# Tuning a nanobody against a DUF86 protein

The target is a DUF86 domain-containing protein from Desulfovibrionaceae, possibly a single domain of it: MNKTDLGIFKLLDDMRISSERILATLEGQTRESFLDSEASWAAQDIIARRLSIIGEAAASLSRKYPDFCEKHPEIPFRVIIGMRNILVHDYGAIDWMLVWNTIQQDIPPLFAHVCSLMQLLDAD

The starting binder is a 112-residue nanobody: EVQLVESGGGLVQAGGSLRLSCVASGITIENLAMAWYRQPPGNERDWVATIYKEKLLYADSVKGRFTVSRDNAKNTLYLQMNSLEPEDTATYYCWDYIHKIWGQGTLVTVSS

This is the structural model for those sequences.
């Protein structure tokens, strides 16, 4: 693996780890249980932290390796970066229903896309 | 040439079950990340389920009702759909994350 591919691989691995942690944290959660901040504040904190890490990795990929991002539109880098910006802006204004819906629909495909791209880079 | 061919769709009453198949040719699907998506009439394509190694991941709307699996000997991906609801009406597609190809789709219609 050349130095460029290694740099990309490390940022994808950051996204993979945090996506996997999100999925593990939500295992056994329902929408009702997750939205109950009194009962689920710890899960909400983990999710916000992990989404922020995913957003930082996506931002770094877009800055450092724009050609790679252009070749892989299946990962919605702009949307991921935008989501991170929302999460760090105002803790009291976070729309946890929107977060729940986004995670349930978008994180599992993101995890699979990232894992598949890491597999391609490692097979080199 | 890599191809994915879905089958098993049809008309079913609410509460019924269907099993969809996606036969792959030109690739071996063992160890590949694969998914089912669906497109309801007049809507965008939505993610339904993913299989990656031992990990099985499901959209919130289908958890507990749908099961994704594969048979490596037949090079086939399956979606078992139970307790079907009218909202499950859609064309169902299989997807290969590495080769970025879709199948042609199979229509599932769930009537009240």
């Amino acid at each position: 693996m050349n130095k460029t591919d290694l740099g990309i691989f490390k940022l994808l691995d950051d996204m993979r780890i945090s996506s996997e942690r999100i999925l593990a944290t939500l295992e056994g959660q329902t929408r009702e249980s997750f939205l109950d901040s009194e009962a689920s504040w710890a899960a909400q904190d983990i999710i916000a932290r992990r989404l922020s890490i995913i957003g930082e990795a996506a931002a770094s990929l877009s800055r450092k390796y724009p050609d790679f991002c252009e070749k892989h539109p299946e990962i919605p880098f702009r949307v991921i970066i935008g989501m991170r910006n929302i999460l760090v802006h105002d803790y009291g204004a976070i729309d946890w229903m929107l977060v729940w819906n986004t995670i349930q629909q978008d994180i599992p495909p993101l995890f699979a896309h990232v894992c598949s791209l890491m597999q391609l880079l490692d097979a080199d | 040439e890599v191809q994915l061919v879905e089958s098993g769709g049809g008309l079913v009453q609410a509460g019924g079950s269907l099993r969809l198949s996606c036969v792959a040719s030109g690739i071996t699907i063992e160890n590949l990340a694969m998914a089912w998506y669906r497109q309801p009439p007049g809507n965008e394509r939505d993610w339904v389920a993913t299989i990656y190694k031992e990990k099985l991941l499901y959209a919130d709307s289908v958890k507990g009702r749908f099961t994704v699996s594969r048979d490596n000997a037949k090079n086939t991906l399956y979606l078992q759909m139970n307790s079907l609801e009218p909202e499950d009406t859609a064309t169902y597609y299989c997807w290969d994350y590495i080769h970025k190809i879709w199948g042609q789709g199979t229509l599932v219609t769930v009537s009240s």

Numbering runs sequentially along each chain and follows no antibody scheme. All structures and binding outcomes here are predicted, and none is measured.

The site centres on a helical stretch of the target from Q104 to L120, flanked by helical E20 and L23 and loop residues H72 and E74. The binder meets it with CDR2, CDR3 and part of its framework, where W47 lies against the target's Q105, P108 and P109, and K63 hydrogen-bonds to the target's Q104.

## Trial 1: K55T

The binder's K55, in CDR2, forms a salt bridge with the target's E20 and rests against F111. Grafting K55T onto the starting design is predicted to loosen its grip. Threonine makes no lasting contact, and the binder's I98 loses the target's L120. A short, neutral side chain probably cannot replace lysine's reach and charge.

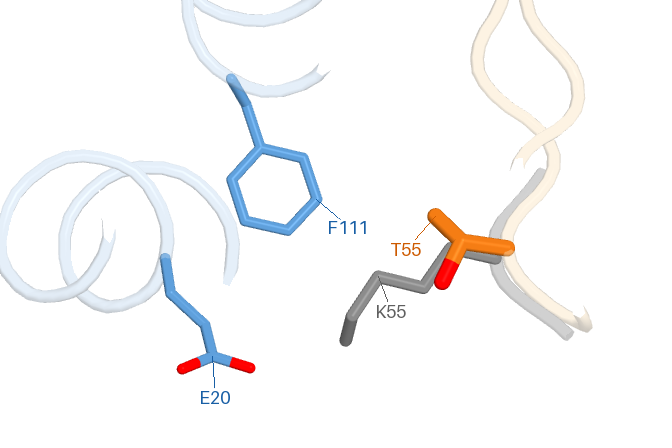
K55T beside the target's E20 and F111, with the old side chain gray, the new one orange and target residues blue. Only one of the repeated predictions is pictured each time, with dashes for its possible hydrogen bonds; a bond that most other predictions lack is treated as absent in the text.

## Trial 2: Y52P

Y52, also in CDR2, lies against the target's C115. Should the binder carry Y52P, its predicted affinity falls sharply. No reliable bound arrangement emerges. Proline removes the aromatic ring and restricts the backbone, and either could unsettle the loop.

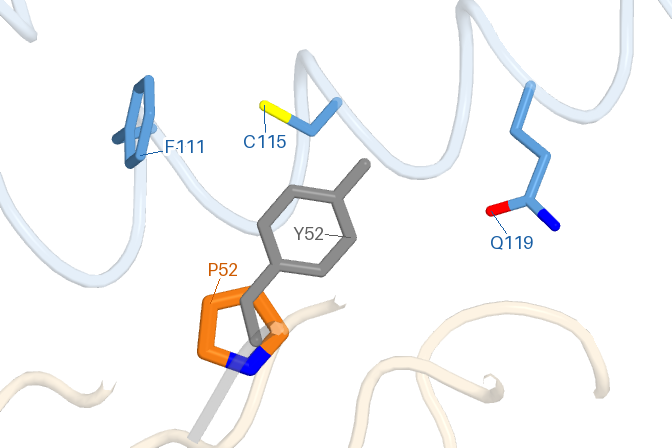
Y52P near the target's F111, C115 and Q119.

## Trial 3: W95V

In CDR3, W95 presses on the target's H113. The computed outcome of W95V is a large loss of binding. The binder's position becomes uncertain, plausibly because valine is too small to cover the histidine as tryptophan does.

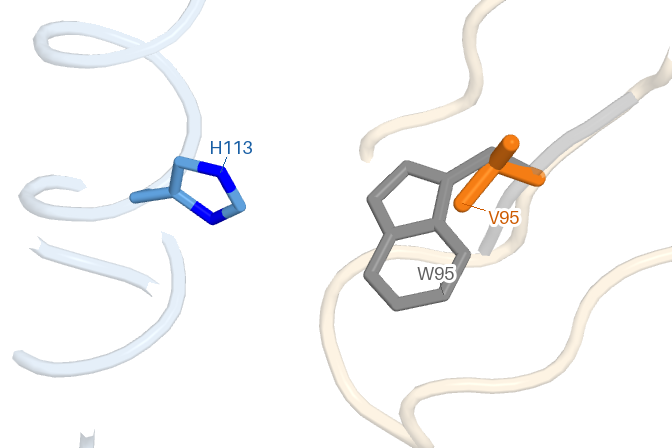
W95V laid onto the earlier design's pose, by the target's H113.

## Trial 4: I98T

I98, in CDR3, contacts the target's S116, Q119 and L120. Applied to this binder, I98T is predicted to be strongly beneficial, and it is carried forward. Threonine only grazes S116, so the contacts do not explain the gain. Touching more of the target need not mean a better prediction.

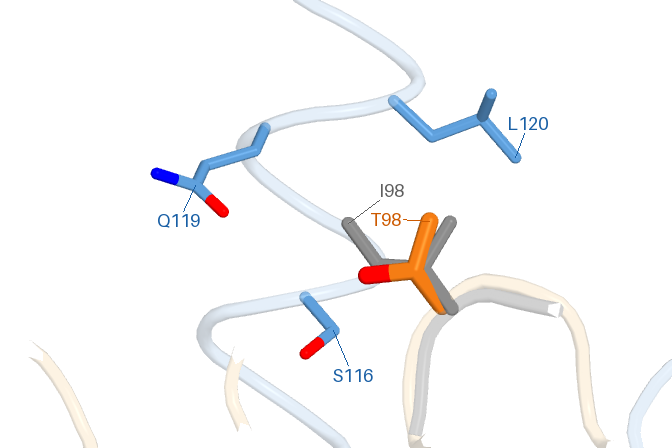
I98T facing the target's S116, Q119 and L120.

## Trial 5: L32N/A59G/T98L

The binder's L32, in CDR1, has no consistent partner, while A59 in CDR2 brushes the target's Q105 and T98 brushes S116. Grafting L32N/A59G/T98L onto the best design so far improves its modelled grip, and all three changes are kept.

N32 lightly touches the target's Q119, G59 still brushes Q105, and L98 settles against S116, Q119 and L120. Leucine branches farther from the backbone than isoleucine and may fit this patch more comfortably, but no single change can take the credit.

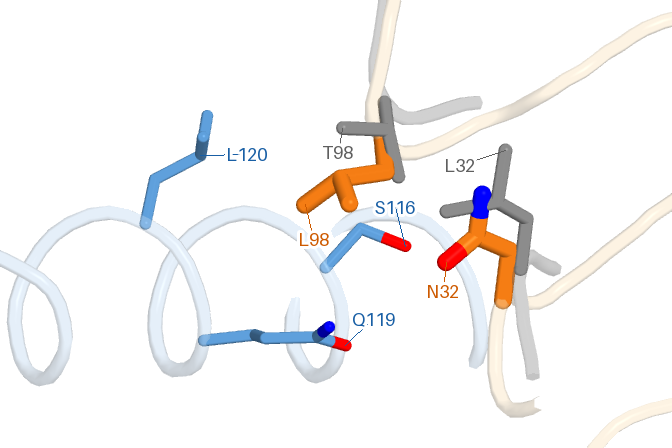
T98L and L32N with the target's S116, Q119 and L120.

## Trial 6: L57G

L57, in CDR2, nestles against the target's L23 and P108. Should the binder carry L57G, its expected affinity drops steeply. The complex has no dependable pose. Glycine likely leaves this nonpolar patch uncovered and makes the backbone more flexible.

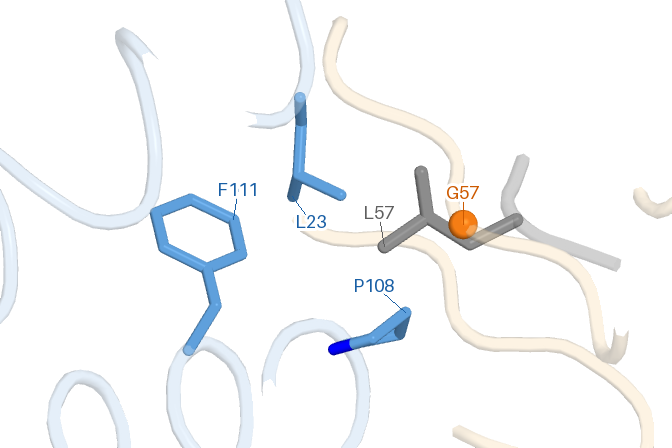
L57G near the target's L23, P108 and F111.

## Trial 7: Y52G/Y97F/L98T

The binder's Y52 now touches the target's F111 and C115. In CDR3, Y97 covers P109, A112 and H113, and L98 meets S116, Q119 and L120. The predicted outcome of Y52G/Y97F/L98T is a severe loss of binding. No convincing pose remains. Losing the ring at 52 is a reasonable suspect, given Y52P, though it is not isolated here.

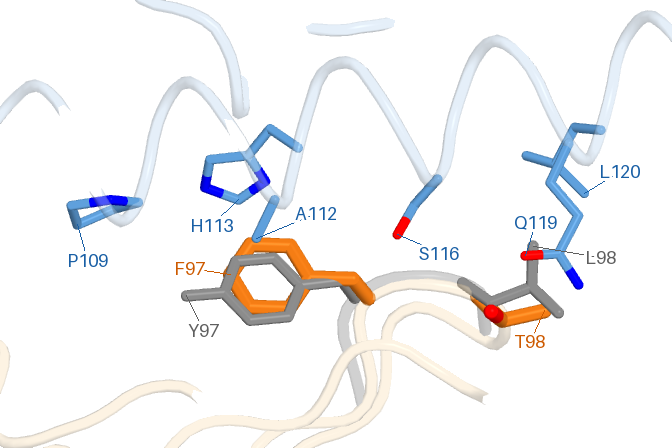
Y97F and L98T laid onto the earlier design's pose, along the target's P109, A112, H113, S116, Q119 and L120.

## Trial 8: N32Q/L57R/L98Y

The binder's N32 skims the target's Q119, L57 sits on L23 and P108, and L98 sits on S116, Q119 and L120. Applied together, N32Q/L57R/L98Y is predicted to be highly detrimental. The binder cannot be placed with confidence. Arginine's charge may suit the nonpolar patch at 57 poorly, but the other changes could contribute.

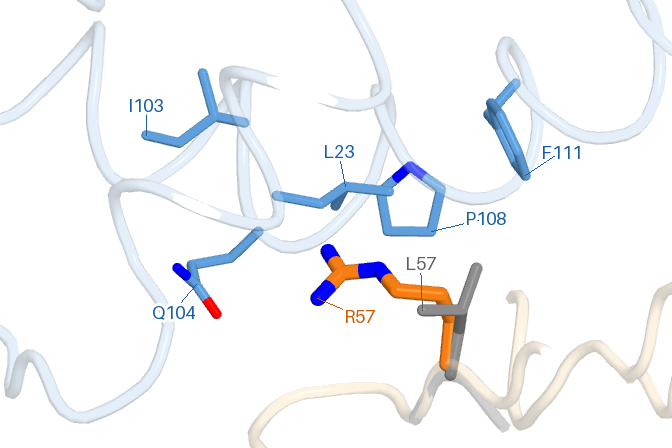
L57R laid onto the earlier design's pose, near the target's L23, P108 and F111.

## Trial 9: A33S/Y52F/L98Y

A33, in CDR1, lightly touches the target's A112 and S116. Y52 contacts F111 and C115, and L98 contacts S116, Q119 and L120. Grafting A33S/Y52F/L98Y onto the best design so far greatly loosens its predicted grip.

S33 brushes only S116, F52 adds A112, and Y98 gives up S116. Elsewhere, the binder's K55 loses the target's E20 and F111, and L57 loses L23. This suggests a shift that pulls part of CDR2 away.

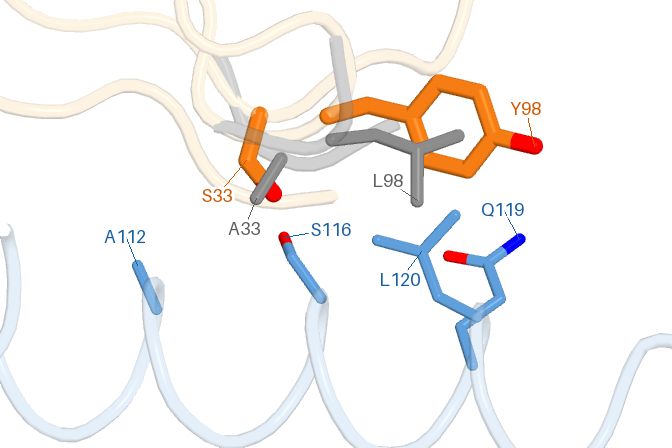
L98Y and A33S by the target's A112, S116, Q119 and L120.

## Trial 10: N32L/L57F/Y97N

The binder's N32 grazes the target's Q119, L57 meets L23 and P108, and Y97 spans P109, A112 and H113. Should the binder carry N32L/L57F/Y97N, its computed affinity falls a long way. The pose becomes unreliable. Leucine at 32 was present in earlier designs, so suspicion falls more on added bulk at 57 or the missing ring at 97.

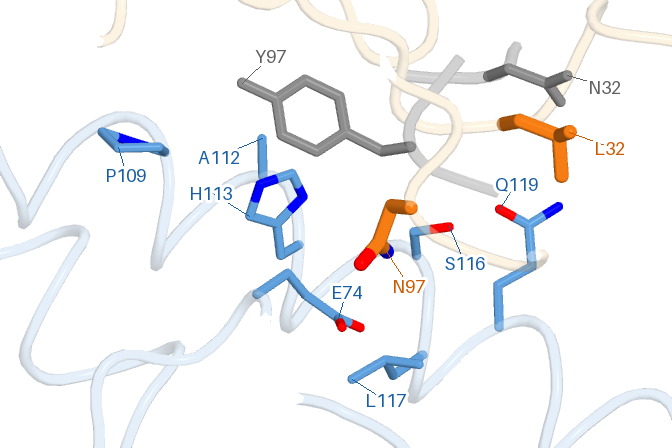
Y97N and N32L near the target's P109, A112, H113 and Q119.

## Trial 11: L98M

The binder's L98 rests on the target's S116, Q119 and L120. The predicted outcome of L98M is no real change in binding, and leucine stays. Methionine loses S116 but holds Q119 and L120, apparently enough for a flexible nonpolar side chain to stand in.

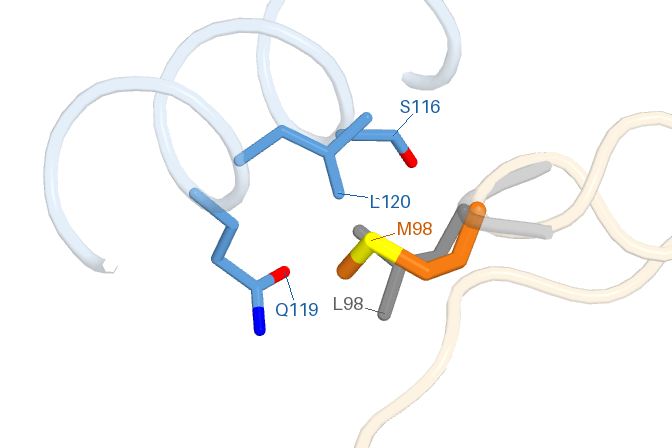
L98M against the target's S116, Q119 and L120.

## Trial 12: Y52F

The binder's Y52 lies on the target's F111 and C115. Applied alone, Y52F is predicted to be detrimental. Phenylalanine keeps both contacts, yet the binder's K55 loses its salt bridge to E20, L57 leaves L23, and K100 no longer nestles against E74.

The hydroxyl may help position CDR2, although it shows no hydrogen bond to the target. The deeper loss in trial 9 suggests that A33S, L98Y or both added a cost.

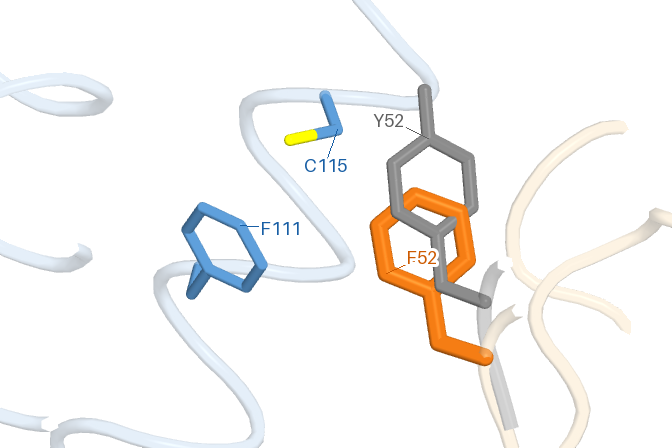
Y52F beside the target's F111 and C115.

## Trial 13: G59A/Y97F/K100P

The binder's G59 brushes the target's Q105, and Y97 covers P109, A112 and H113. K100, in CDR3, hydrogen-bonds to H72 and forms a salt bridge with E74. Grafting G59A/Y97F/K100P onto the best design so far weakens its modelled grip.

A59 still brushes Q105, and F97 keeps tyrosine's contacts while adding a backbone hydrogen bond to H113. P100 touches E74 but loses lysine's polar bonds, one likely cost. The binder's A33 and L98 gain packing on A112 and L117 respectively, while Y52 loses F111, L57 loses L23, and K63 loses its bond to Q104.

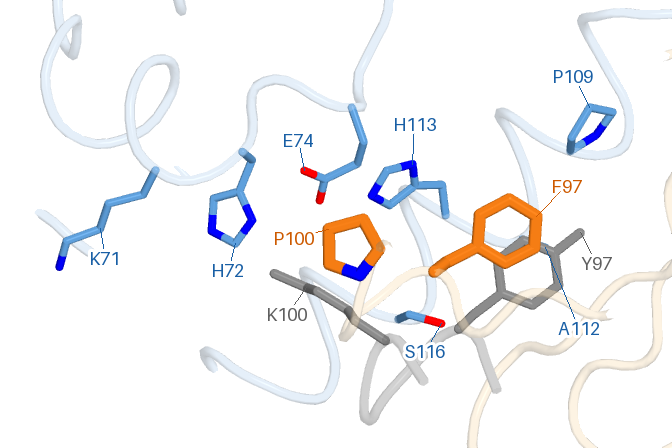
Y97F and K100P with the target's H72, E74, P109, A112 and H113.

## Trial 14: Y52R/Y97L/L98Y

The binder's Y52 meets the target's F111 and C115, Y97 meets P109, A112 and H113, and L98 meets S116, Q119 and L120. Should the binder carry Y52R/Y97L/L98Y, its predicted affinity plunges. No trustworthy complex emerges. Replacing the rings at 52 and 97 probably removes important flat packing surfaces, though the effects cannot be separated.

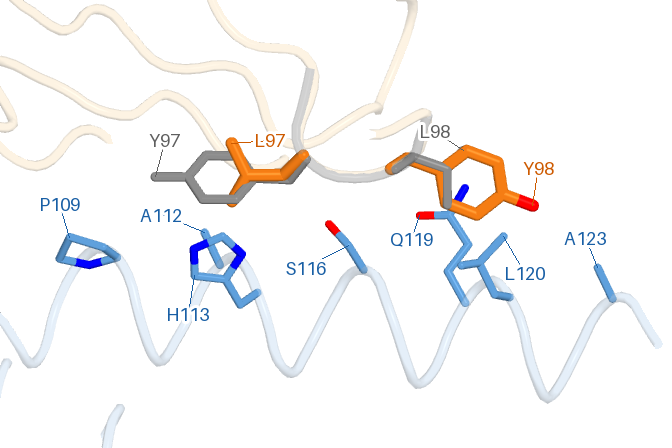
Y97L and L98Y laid onto the earlier design's pose, by the target's P109, A112, H113, S116, Q119 and L120.

## Trial 15: N31L

N31, in CDR1, makes only glancing contact with the target's Q119. The computed outcome of N31L is essentially unchanged binding, and it is not adopted. Leucine touches Q119 just as faintly, so this position probably lies too far out to matter much.

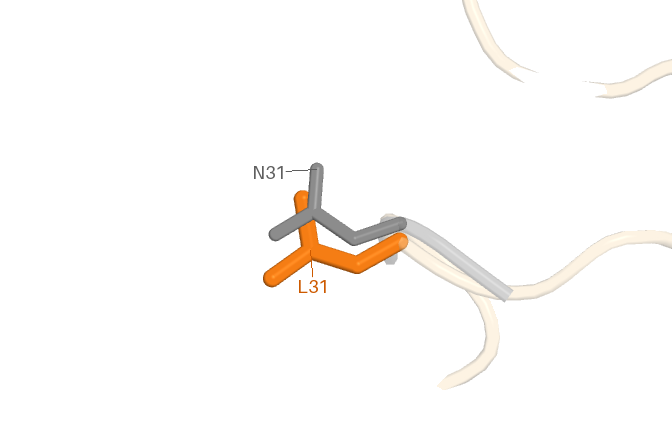
N31L, with no target residue close enough to be drawn.

## Trial 16: T50R

T50, in CDR2, just reaches the target's A112. Applied to this binder, T50R is predicted to be very damaging. The binder finds no settled position. A faint contact need not mean spare room, and long, charged arginine probably crowds the target's helix.

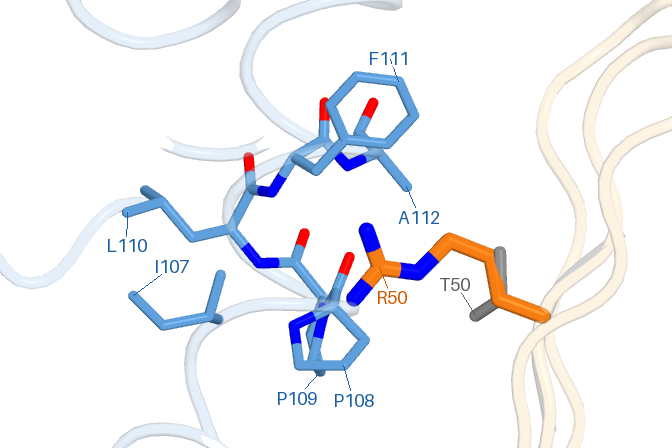
T50R laid onto the earlier design's pose, near the target's P108, P109, F111 and A112.

## Trial 17: N32Y/Y52A/L98W

The binder's N32 skims the target's Q119, Y52 contacts F111 and C115, and L98 contacts S116, Q119 and L120. Grafting N32Y/Y52A/L98W onto the best design so far drastically loosens its expected grip. The pose is left in doubt. The lost ring at 52, crowding around the target's Q119, or both could be responsible.

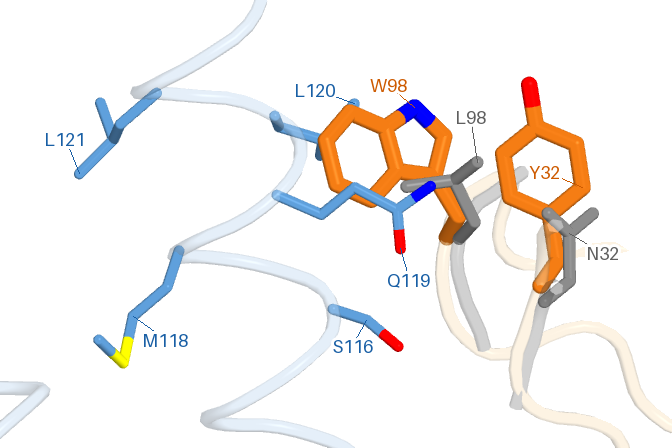
L98W and N32Y laid onto the earlier design's pose, around the target's S116, Q119 and L120.

## Trial 18: Y97K

The binder's Y97 lies across the target's P109, A112 and H113. Should the binder carry Y97K, its modelled affinity falls heavily. No reliable pose is found. A thin, charged chain seems a poor substitute for a ring, especially as phenylalanine preserved these contacts in trial 13.

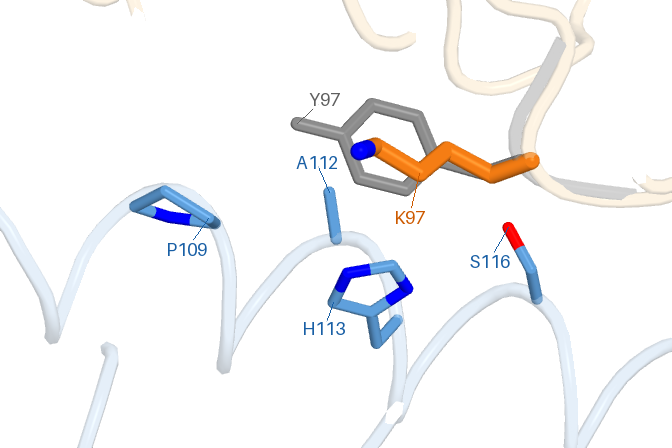
Y97K laid onto the earlier design's pose, by the target's P109, A112 and H113.

## Trial 19: A33M/L57P/W95F

The binder's A33 grazes the target's A112 and S116, L57 rests on L23 and P108, and W95 rests on H113. The predicted outcome of A33M/L57P/W95F is a major loss of binding. The arrangement is again uncertain. Methionine may crowd the helix, proline may distort CDR2, and phenylalanine may cover H113 less well, but none is tested alone.

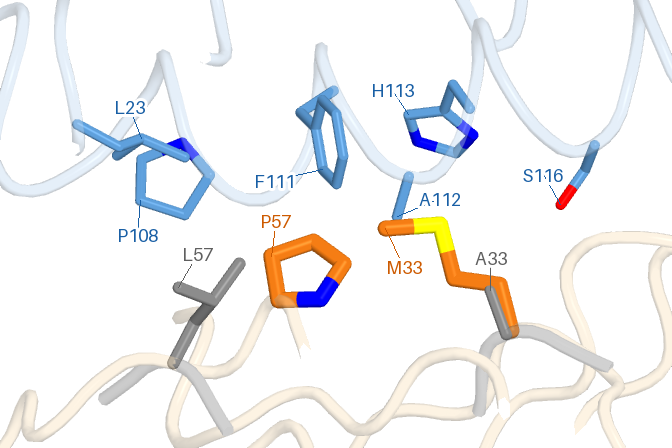
L57P and A33M laid onto the earlier design's pose, near the target's L23, P108, A112 and S116.

## The resulting design

The overall best comes from trial 5 and differs from the start by L32N/A59G/I98L. It is predicted to bind far better, with a confidently modelled interface.

Its sequence is: EVQLVESGGGLVQAGGSLRLSCVASGITIENNAMAWYRQPPGNERDWVATIYKEKLLYGDSVKGRFTVSRDNAKNTLYLQMNSLEPEDTATYYCWDYLHKIWGQGTLVTVSS

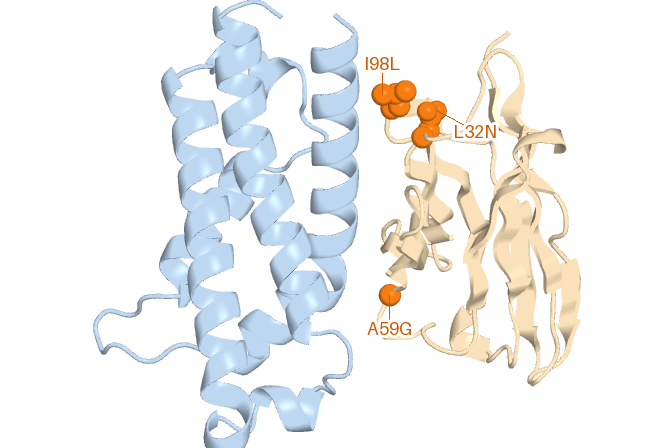
The final complex, with the target pale blue, the binder pale orange and side chains that differ from the start as orange spheres.

## What this target wants

The predictions favor broad rings along the target's helix: binder Y52 on F111 and C115, W95 on H113, and Y97 across P109, A112 and H113. At 52, even phenylalanine falls short. They also favor leucine at binder position 57, covering the target's L23 and P108. Framework W47 and K63 keep their contacts in the final design but were never varied.

At the edges, the predictions favor binder K55 paired with the target's E20 and, less certainly, K100 paired with H72 and E74. Binder position 98 does well with leucine or methionine near the target's Q119 and L120, although threonine's advantage over isoleucine shows that packing is not the whole story. Position 31 tolerates leucine without benefit.

The predictions argue against removing the rings at 52, 95 or 97, stripping the side chain from 57, or placing arginine at 50. Large aromatics at 98 also look risky, though they appear only alongside other changes.